Engineer: A lone tryptophan stands out at this site on the target, an isochorismatase-like domain-containing protein from Pseudomonadota.

The target sequence is MLIQASNSILIVIDVQAYFLDKLPACQRVKLVSRIAWLMRVAGYLDIPIIATAENIQDLGDLLPALKTLLPNSLPVFDKFSFGLLAQADIRKALEDVRKSEVVLVGMETDVCVAHSALQLHAAGYRPLVIADATASPEPNHVAGLKRMENAGIMITNTKGVFYEWVRDVPSAARLRNQLGPDLPTGLIL

The starting 65-residue minibinder is SPEIEELVELLRESGSPGLARILERIAAKKAAEGGVGEKADDEVFDQFLNEMVVYIFIDPDARRQ

Predicted structure:
């Protein structure tokens, strides 16, 4: 079933220098630009955003430019569990937002993203993982995607979720006008 | 560093000379501060990623319009 923008939340998981440094430079550029663009899309569609960073004291905060894109209503959650629902403050924030369709971006595909998607699925949420807006050093990224797919987790890409959210030609045109002409590095709509 | 130089060339060849200049400036500043090795490269890339997002997507003047 297609996801609905009005029933969606975007979760930005652990986009931190520590994890980014494990990736080739070109992949870092593509990943960060796609996540930033999706955060802007969510903002224009009034889709709430939650962000996490693993062990901020030791591993660093969420990438500062991405923090700028967050609404001021919630902090970046300092995360010590791999999966989102295993930490009480994060679980409560998700419950309070009352969105059943959880769009996941960030890192690492095979650890925090996968653990979160599987826990969300088991808890009755509809997680949607964005394959080209998640990352882990290969072959772990592909293994993480396959693990989630085999469990029945919905997987798409940045283009896919954009069109599921906007649904029709006039809405896509209006949103693209609001977003401006610049697209994430390497994205073709 | 070889990885930084590869990315500069990729950005130039893909039609992003503004981003290539930004990356070169950040790398040159880090080298002038005596930064060398893998940690220095990571700091260059980290700063570049932030400035790239600002350059492409976060435009204070555009957001005020």
């Amino acid at each position: 079933m297609l996801i609905q923008a009005s029933n969606s939340i975007l979760i930005v998981i652990d986009v931190q220098a520590y994890f980014l440094d494990k990736l080739p430079a070109c992949q870092r550029v593509k990943l960060v630009s796609r996540i930033a663009w999706l955060m802007r899309v969510a903002g224009y569609l009034d889709i709430p955003i939650i962000a996490t960073a693993e062990n901020i004291q030791d591993l660093g905060d969420l990438l500062p430019a991405l923090k700028t894109l967050l609404p001021n209503s919630l902090p970046v959650f300092d995360k010590f569990s791999f999966g989102l629902l295993a930490q009480a403050d994060i679980r409560k924030a998700l419950e309070d937002v009352r969105k059943s369709e959880v769009v996941l971006v960030g890192m690492e595909t095979d650890v925090c993203v996968a653990h979160s998607a599987l826990q969300l699925h088991a808890a009755g949420y509809r997680p949607l993982v964005i394959a080209d807006a998640t990352a882990s050093p290969e072959p772990n990224h592909v293994a993480g995607l396959k693990r989630m797919e085999n469990a029945g987790i919905m997987i798409t890409n940045t283009k896919g979720v954009f069109y599921e959210w906007v649904r029709d030609v006039p809405s896509a045109a209006r949103l693209r006008n609001q977003l401006g002409p610049d697209l994430p590095t390497g994205l073709i709509l | 560093s070889p990885e930084i130089e590869e990315l500069v060339e990729l950005l130039r060849e893909s039609g992003s000379p503004g981003l290539a200049r930004i990356l070169e400036r950040i790398a040159a500043k880090k080298a002038a501060e005596g930064g060398v090795g893998e940690k220095a490269d990571d700091e260059v890339f980290d700063q570049f990623l932030n400035e790239m997002v600002v350059y492409i997507f976060i435009d204070p003047d555009a957001r005020r319009q």

Analyst: All structures and binding outcomes here are computed, and none has been measured.

Engineer: Is the binder mutant with asparagine in place of Asp42 and tyrosine in place of Asn50 an upgrade?

Analyst: No, more of a predicted sidegrade, so the start remains the running best. In helix 3, Asn42 removes a like charge near target Asp21, while Tyr50 loses a hydrogen bond to target Ala65's backbone. The effects may cancel.

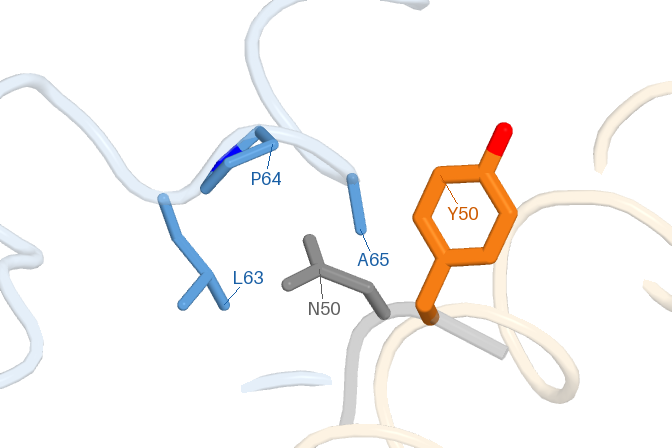
Tyrosine (orange) in place of Asn50 (gray), with target Leu63, Pro64 and Ala65 in blue. Each close-up shows one of several predicted models, with close polar atoms joined by dashes; the discussion ignores those that don't recur across predictions.

Engineer: Is binding worse with methionine in place of Glu3 and serine in place of Phe57?

Analyst: Yes, it's predicted to be worse. Glu3 hydrogen-bonds to target Ala25's backbone, and Phe57 rests against that target tryptophan, Trp37, and its neighbors. Serine probably cannot cover this patch, but the mutant has no reliable placement, and either substitution could be responsible.

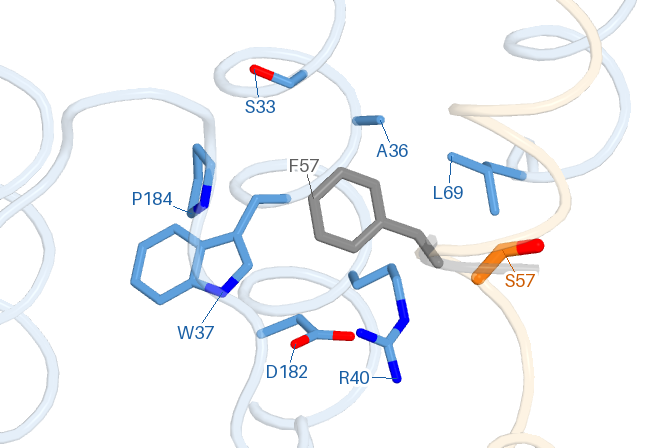
Serine in place of Phe57, with target Ser33, Ala36, Trp37 and Arg40.

Engineer: Do tryptophan in place of Phe45 and histidine in place of Ile56 compromise binding?

Analyst: Yes, in the predictions they do. Phe45 lies against target Ala25 and Arg28, whereas Ile56 only grazes target Asp182. Tryptophan may be too bulky, though the new contacts are uncertain.

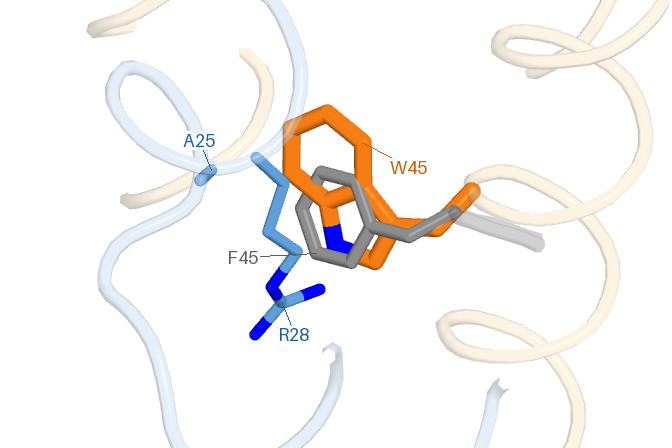
Tryptophan in place of Phe45, with target Ala25 and Arg28.

Engineer: Should I expect tyrosine in place of Leu10 to boost binding?

Analyst: Yes, a large boost is predicted, making this the running best. In helix 1, leucine hardly reaches target Cys26. Tyrosine meets target Cys26, Lys30 and Thr185, so its longer side chain plausibly fills a gap.

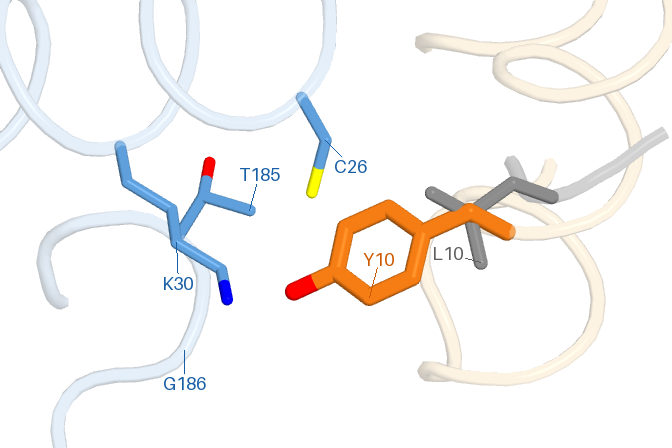
Tyrosine in place of Leu10, with target Cys26, Lys30 and Thr185.

Engineer: Is tyrosine in place of Phe45 an upgrade?

Analyst: No, a large predicted downgrade. The binder no longer docks convincingly. Only a hydroxyl is added, which suggests little tolerance for extra length or polarity beside target Ala25.

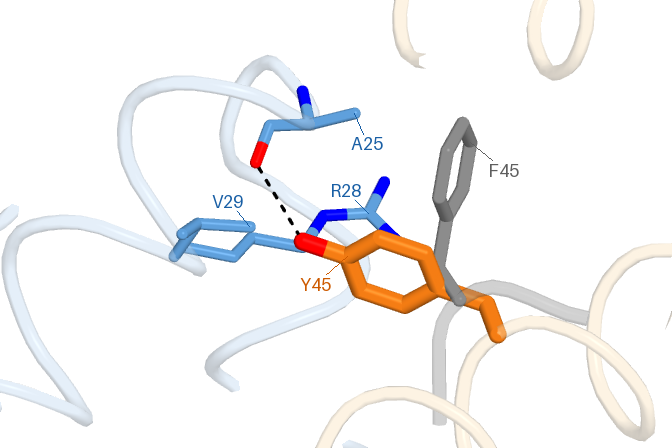
Tyrosine in place of Phe45, with target Ala25, Arg28 and Val29.

Engineer: Is the mutant with glutamate in place of Leu49 worse at binding than the running best?

Analyst: Yes, far worse as modelled. Leu49, midway along helix 3, touches target Arg28, Val29 and Val32. Glutamate loses Val29 but forms a salt bridge with Arg28, which also trades binder Asp42 for Asp46 as a partner. Those bridges apparently cannot repay burying a charge on a hydrophobic surface.

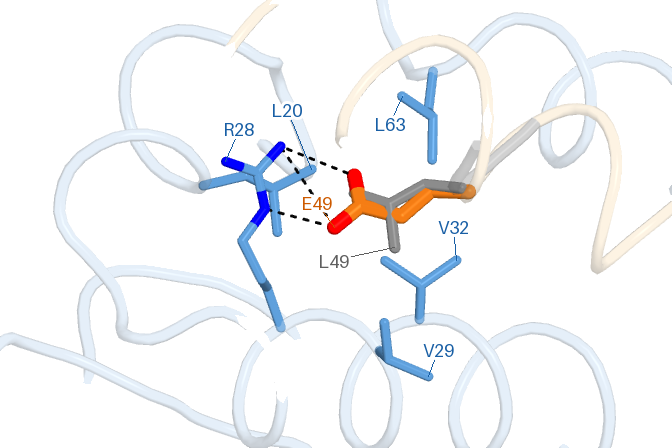
Glutamate in place of Leu49, with target Arg28, Val29 and Val32.

Engineer: Do tryptophan in place of Leu7 and histidine in place of Asp42 compromise binding?

Analyst: Yes, severely, by prediction. Leu7 nestles against target Ala25, Cys26 and Val29, and Asp42 forms a salt bridge with target Arg28. Crowding or a lost bridge could matter, but there is no dependable structure to tell.

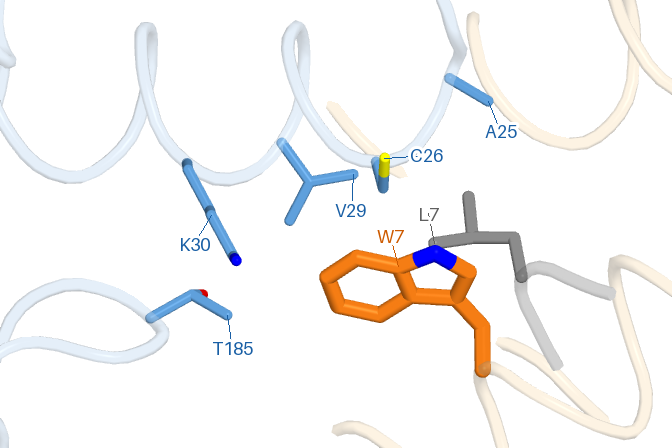
Tryptophan in place of Leu7, with target Ala25, Cys26 and Val29.

Engineer: Should I expect a boost from methionine in place of Asn50 and asparagine in place of Ile58?

Analyst: No, expect a steep decline. Met50 reaches target Thr68 but cannot keep the hydrogen bond to target Ala65. In the loop after helix 3, Asn58 gives up isoleucine's hydrophobic contact with target Leu69. The binder also shifts, and the two effects cannot be separated.

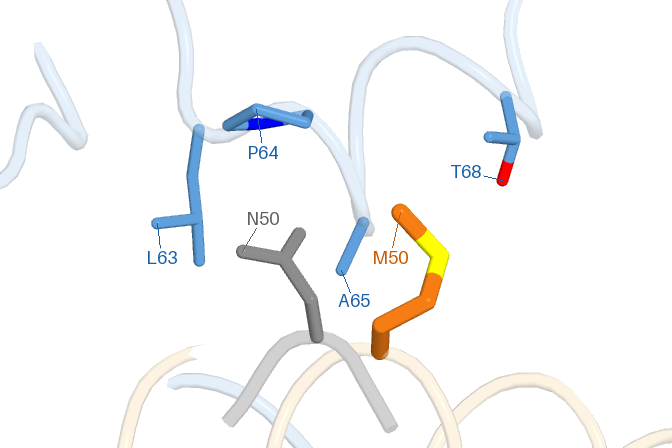
Methionine in place of Asn50, with target Pro64, Ala65 and Thr68.

Engineer: Is isoleucine in place of Leu7, with arginine in place of Asp46, an upgrade?

Analyst: No, a computed downgrade. Arg46 turns a like-charge pairing with target Asp21 into a salt bridge. However, Ile7, branching nearer the backbone, loses target Val29, and binder Phe45 and Ile56 lose contacts too. The lost packing may outweigh the better charge match.

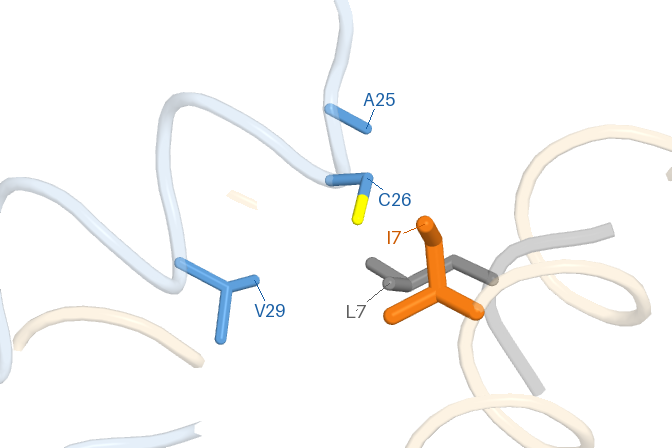
Isoleucine in place of Leu7, with target Ala25, Cys26 and Val29.

Engineer: Is binding worse with aspartate in place of Ser14 and arginine in place of Ser16?

Analyst: No, it's predicted to be better, and both join the running best. Neither serine holds a lasting contact. Asp14, in helix 1, brushes target Thr185 and Gly186, while Arg16, in the following loop, hydrogen-bonds to target Leu183's backbone. Longer polar side chains seem to bring this target loop within reach.

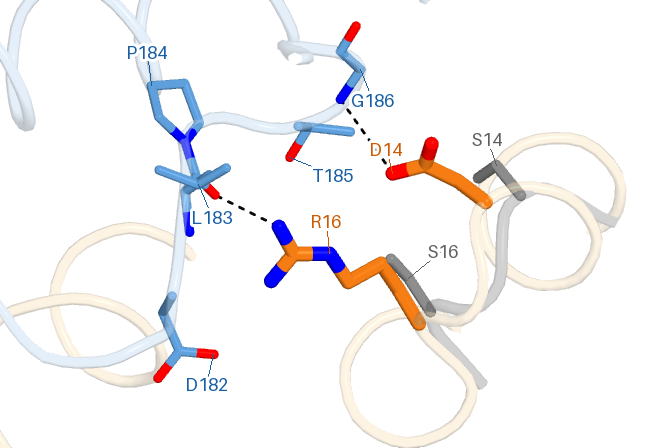
Aspartate in place of Ser14 and arginine in place of Ser16, with target Leu183, Thr185 and Gly186.

Engineer: Do leucine in place of Val53 and glutamine in place of Phe57 compromise binding?

Analyst: Yes, predicted binding falls sharply. Leu53 adds contacts with target Val32 and Leu66, but Gln57 leaves the target's Trp37 patch, and binder Met52 and Ile58 lose packing. The missing ring is a plausible cause, though it isn't isolated.

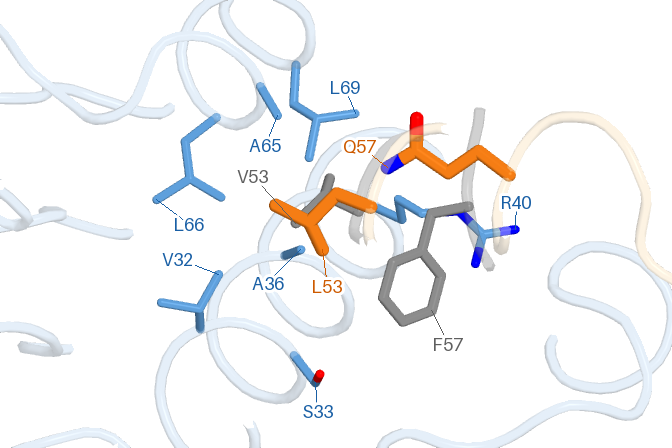
Leucine in place of Val53 and glutamine in place of Phe57, with target Val32, Ala36 and Leu69.

Engineer: Should I expect a boost from asparagine in place of Asp42 and valine in place of Phe45?

Analyst: Yes, a boost is predicted, and both carry forward. Asn42 swaps the salt bridge with target Arg28 for a hydrogen bond and touches target Asp21 without a like charge. Val45 keeps the contact with target Ala25, and Phe57's backbone regains a hydrogen bond to target Arg40. Less repulsion, less bulk or both may help.

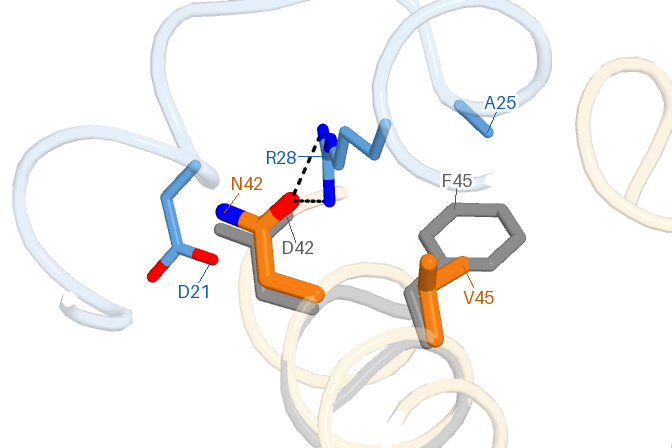
Asparagine in place of Asp42 and valine in place of Phe45, with target Asp21, Ala25 and Arg28.

Engineer: Is phenylalanine in place of Val53, with glutamine in place of Phe57, an upgrade?

Analyst: No, a major downgrade as modelled. Phe53 adds target Val32 and Ser33 to valine's contacts, but Gln57 finds no stable partner, and binder Val45 and Asn50 lose packing. A ring one turn earlier apparently cannot stand in for Phe57.

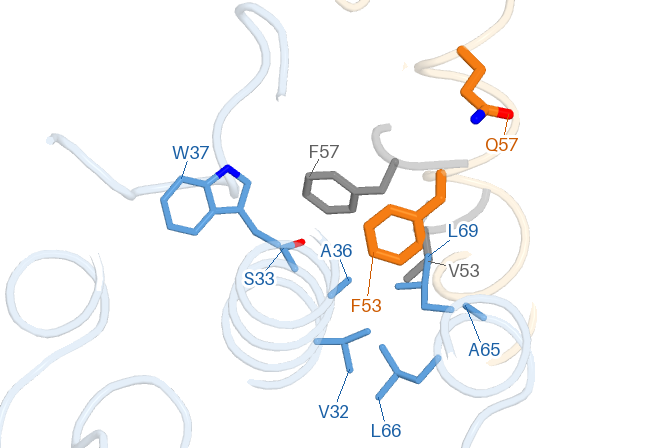
Phenylalanine in place of Val53 and glutamine in place of Phe57, with target Val32, Ser33 and Trp37.

Engineer: Is binding worse with threonine in place of Tyr10 and leucine in place of Asn50?

Analyst: Yes, it's computed to be far worse. The short Thr10 loses target Lys30 and only skims target Cys26. Leu50 still touches target Ala65 but loses that hydrogen bond, along with target Leu63 and Pro64. Both helices give up contacts.

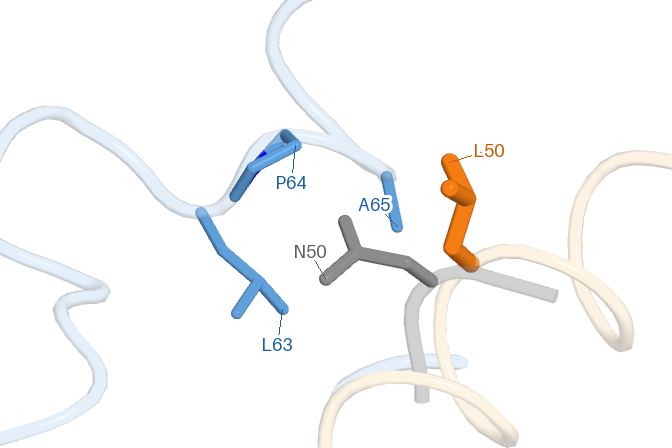
Leucine in place of Asn50, with target Leu63, Pro64 and Ala65.

Engineer: Does tryptophan in place of Leu49 compromise binding relative to the running best?

Analyst: Yes, a heavy loss is predicted. No trustworthy bound arrangement emerges. The space leucine fills against target Arg28, Val29 and Val32 is probably too small for an indole ring.

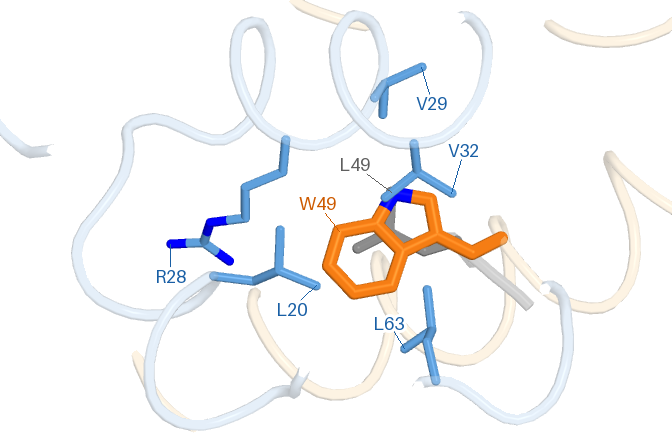
Tryptophan in place of Leu49, with target Arg28, Val29 and Val32.

Engineer: Should I expect lysine in place of Val45 to boost binding?

Analyst: No, expect a large decline. Lysine keeps valine's contact with target Ala25 but brings a positive charge near target Arg28, which likely repels it. Binder Asp14 also loses a hydrogen bond to target Gly186.

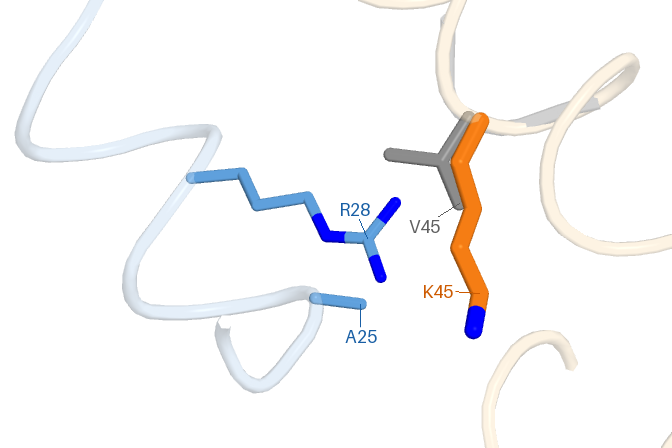
Lysine in place of Val45, with target Ala25 and Arg28.

Engineer: Is glutamine in place of Asp14, with glutamate in place of Val53, an upgrade?

Analyst: No, a severe predicted downgrade. Gln14 preserves the hydrogen bond to target Gly186, but Glu53 loses target Ala36, and binder Leu49 and Asn50 shed contacts. A charge where valine sits between target Ala36 and Ala65 seems the likelier cause.

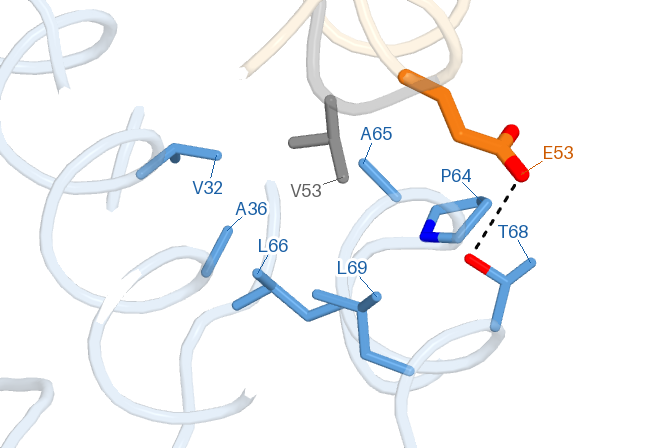
Glutamate in place of Val53, with target Ala36 and Ala65.

Engineer: Is binding worse with lysine in place of Arg16 and tyrosine in place of Phe57?

Analyst: Yes, worse in the predictions. Lys16 loses arginine's hydrogen bond to target Leu183. Tyr57 stays against target Trp37 and hydrogen-bonds to target Ser33's backbone, but the backbone bond to target Arg40 disappears. Either loss could contribute.

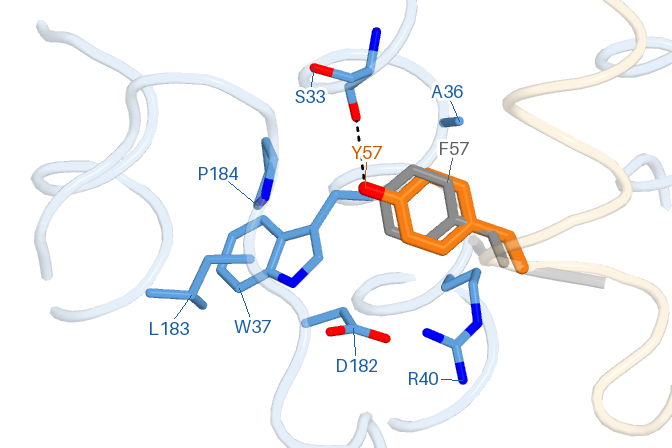
Tyrosine in place of Phe57, with target Ser33, Trp37 and Arg40.

Engineer: Which design is best overall?

Analyst: The one carrying Tyr10, Asp14, Arg16, Asn42 and Val45. It is predicted to bind far better than the start, with a confidently modelled interface.

Its sequence is SPEIEELVEYLREDGRPGLARILERIAAKKAAEGGVGEKADNEVVDQFLNEMVVYIFIDPDARRQ

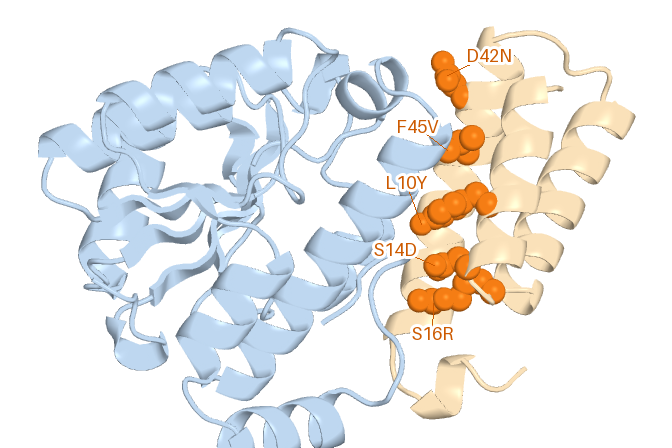
The final complex, with the target pale blue, the binder pale orange and side chains that differ from the start as orange spheres.

Engineer: What does this target want from a binder?

Analyst: The predictions favor a hydrophobic face on helix 3: leucine at 49 against target Val29 and Val32, flanked by binder Phe48 and Met52, valine at 53 between the target alanines, and phenylalanine at 57 against target Trp37. On helix 1, they favor leucine at 7 and tyrosine at 10 around target Cys26.

At the edges, they favor polar side chains that reach the target's backbone, as binder Asp14, Arg16 and Asn50 do, plus a neutral amide at 42 paired with a small nonpolar residue at 45. They argue against charge or oversized rings at 45 and 49, probably against charge at 53 or losing the ring at 57, and against trading packing for a salt bridge.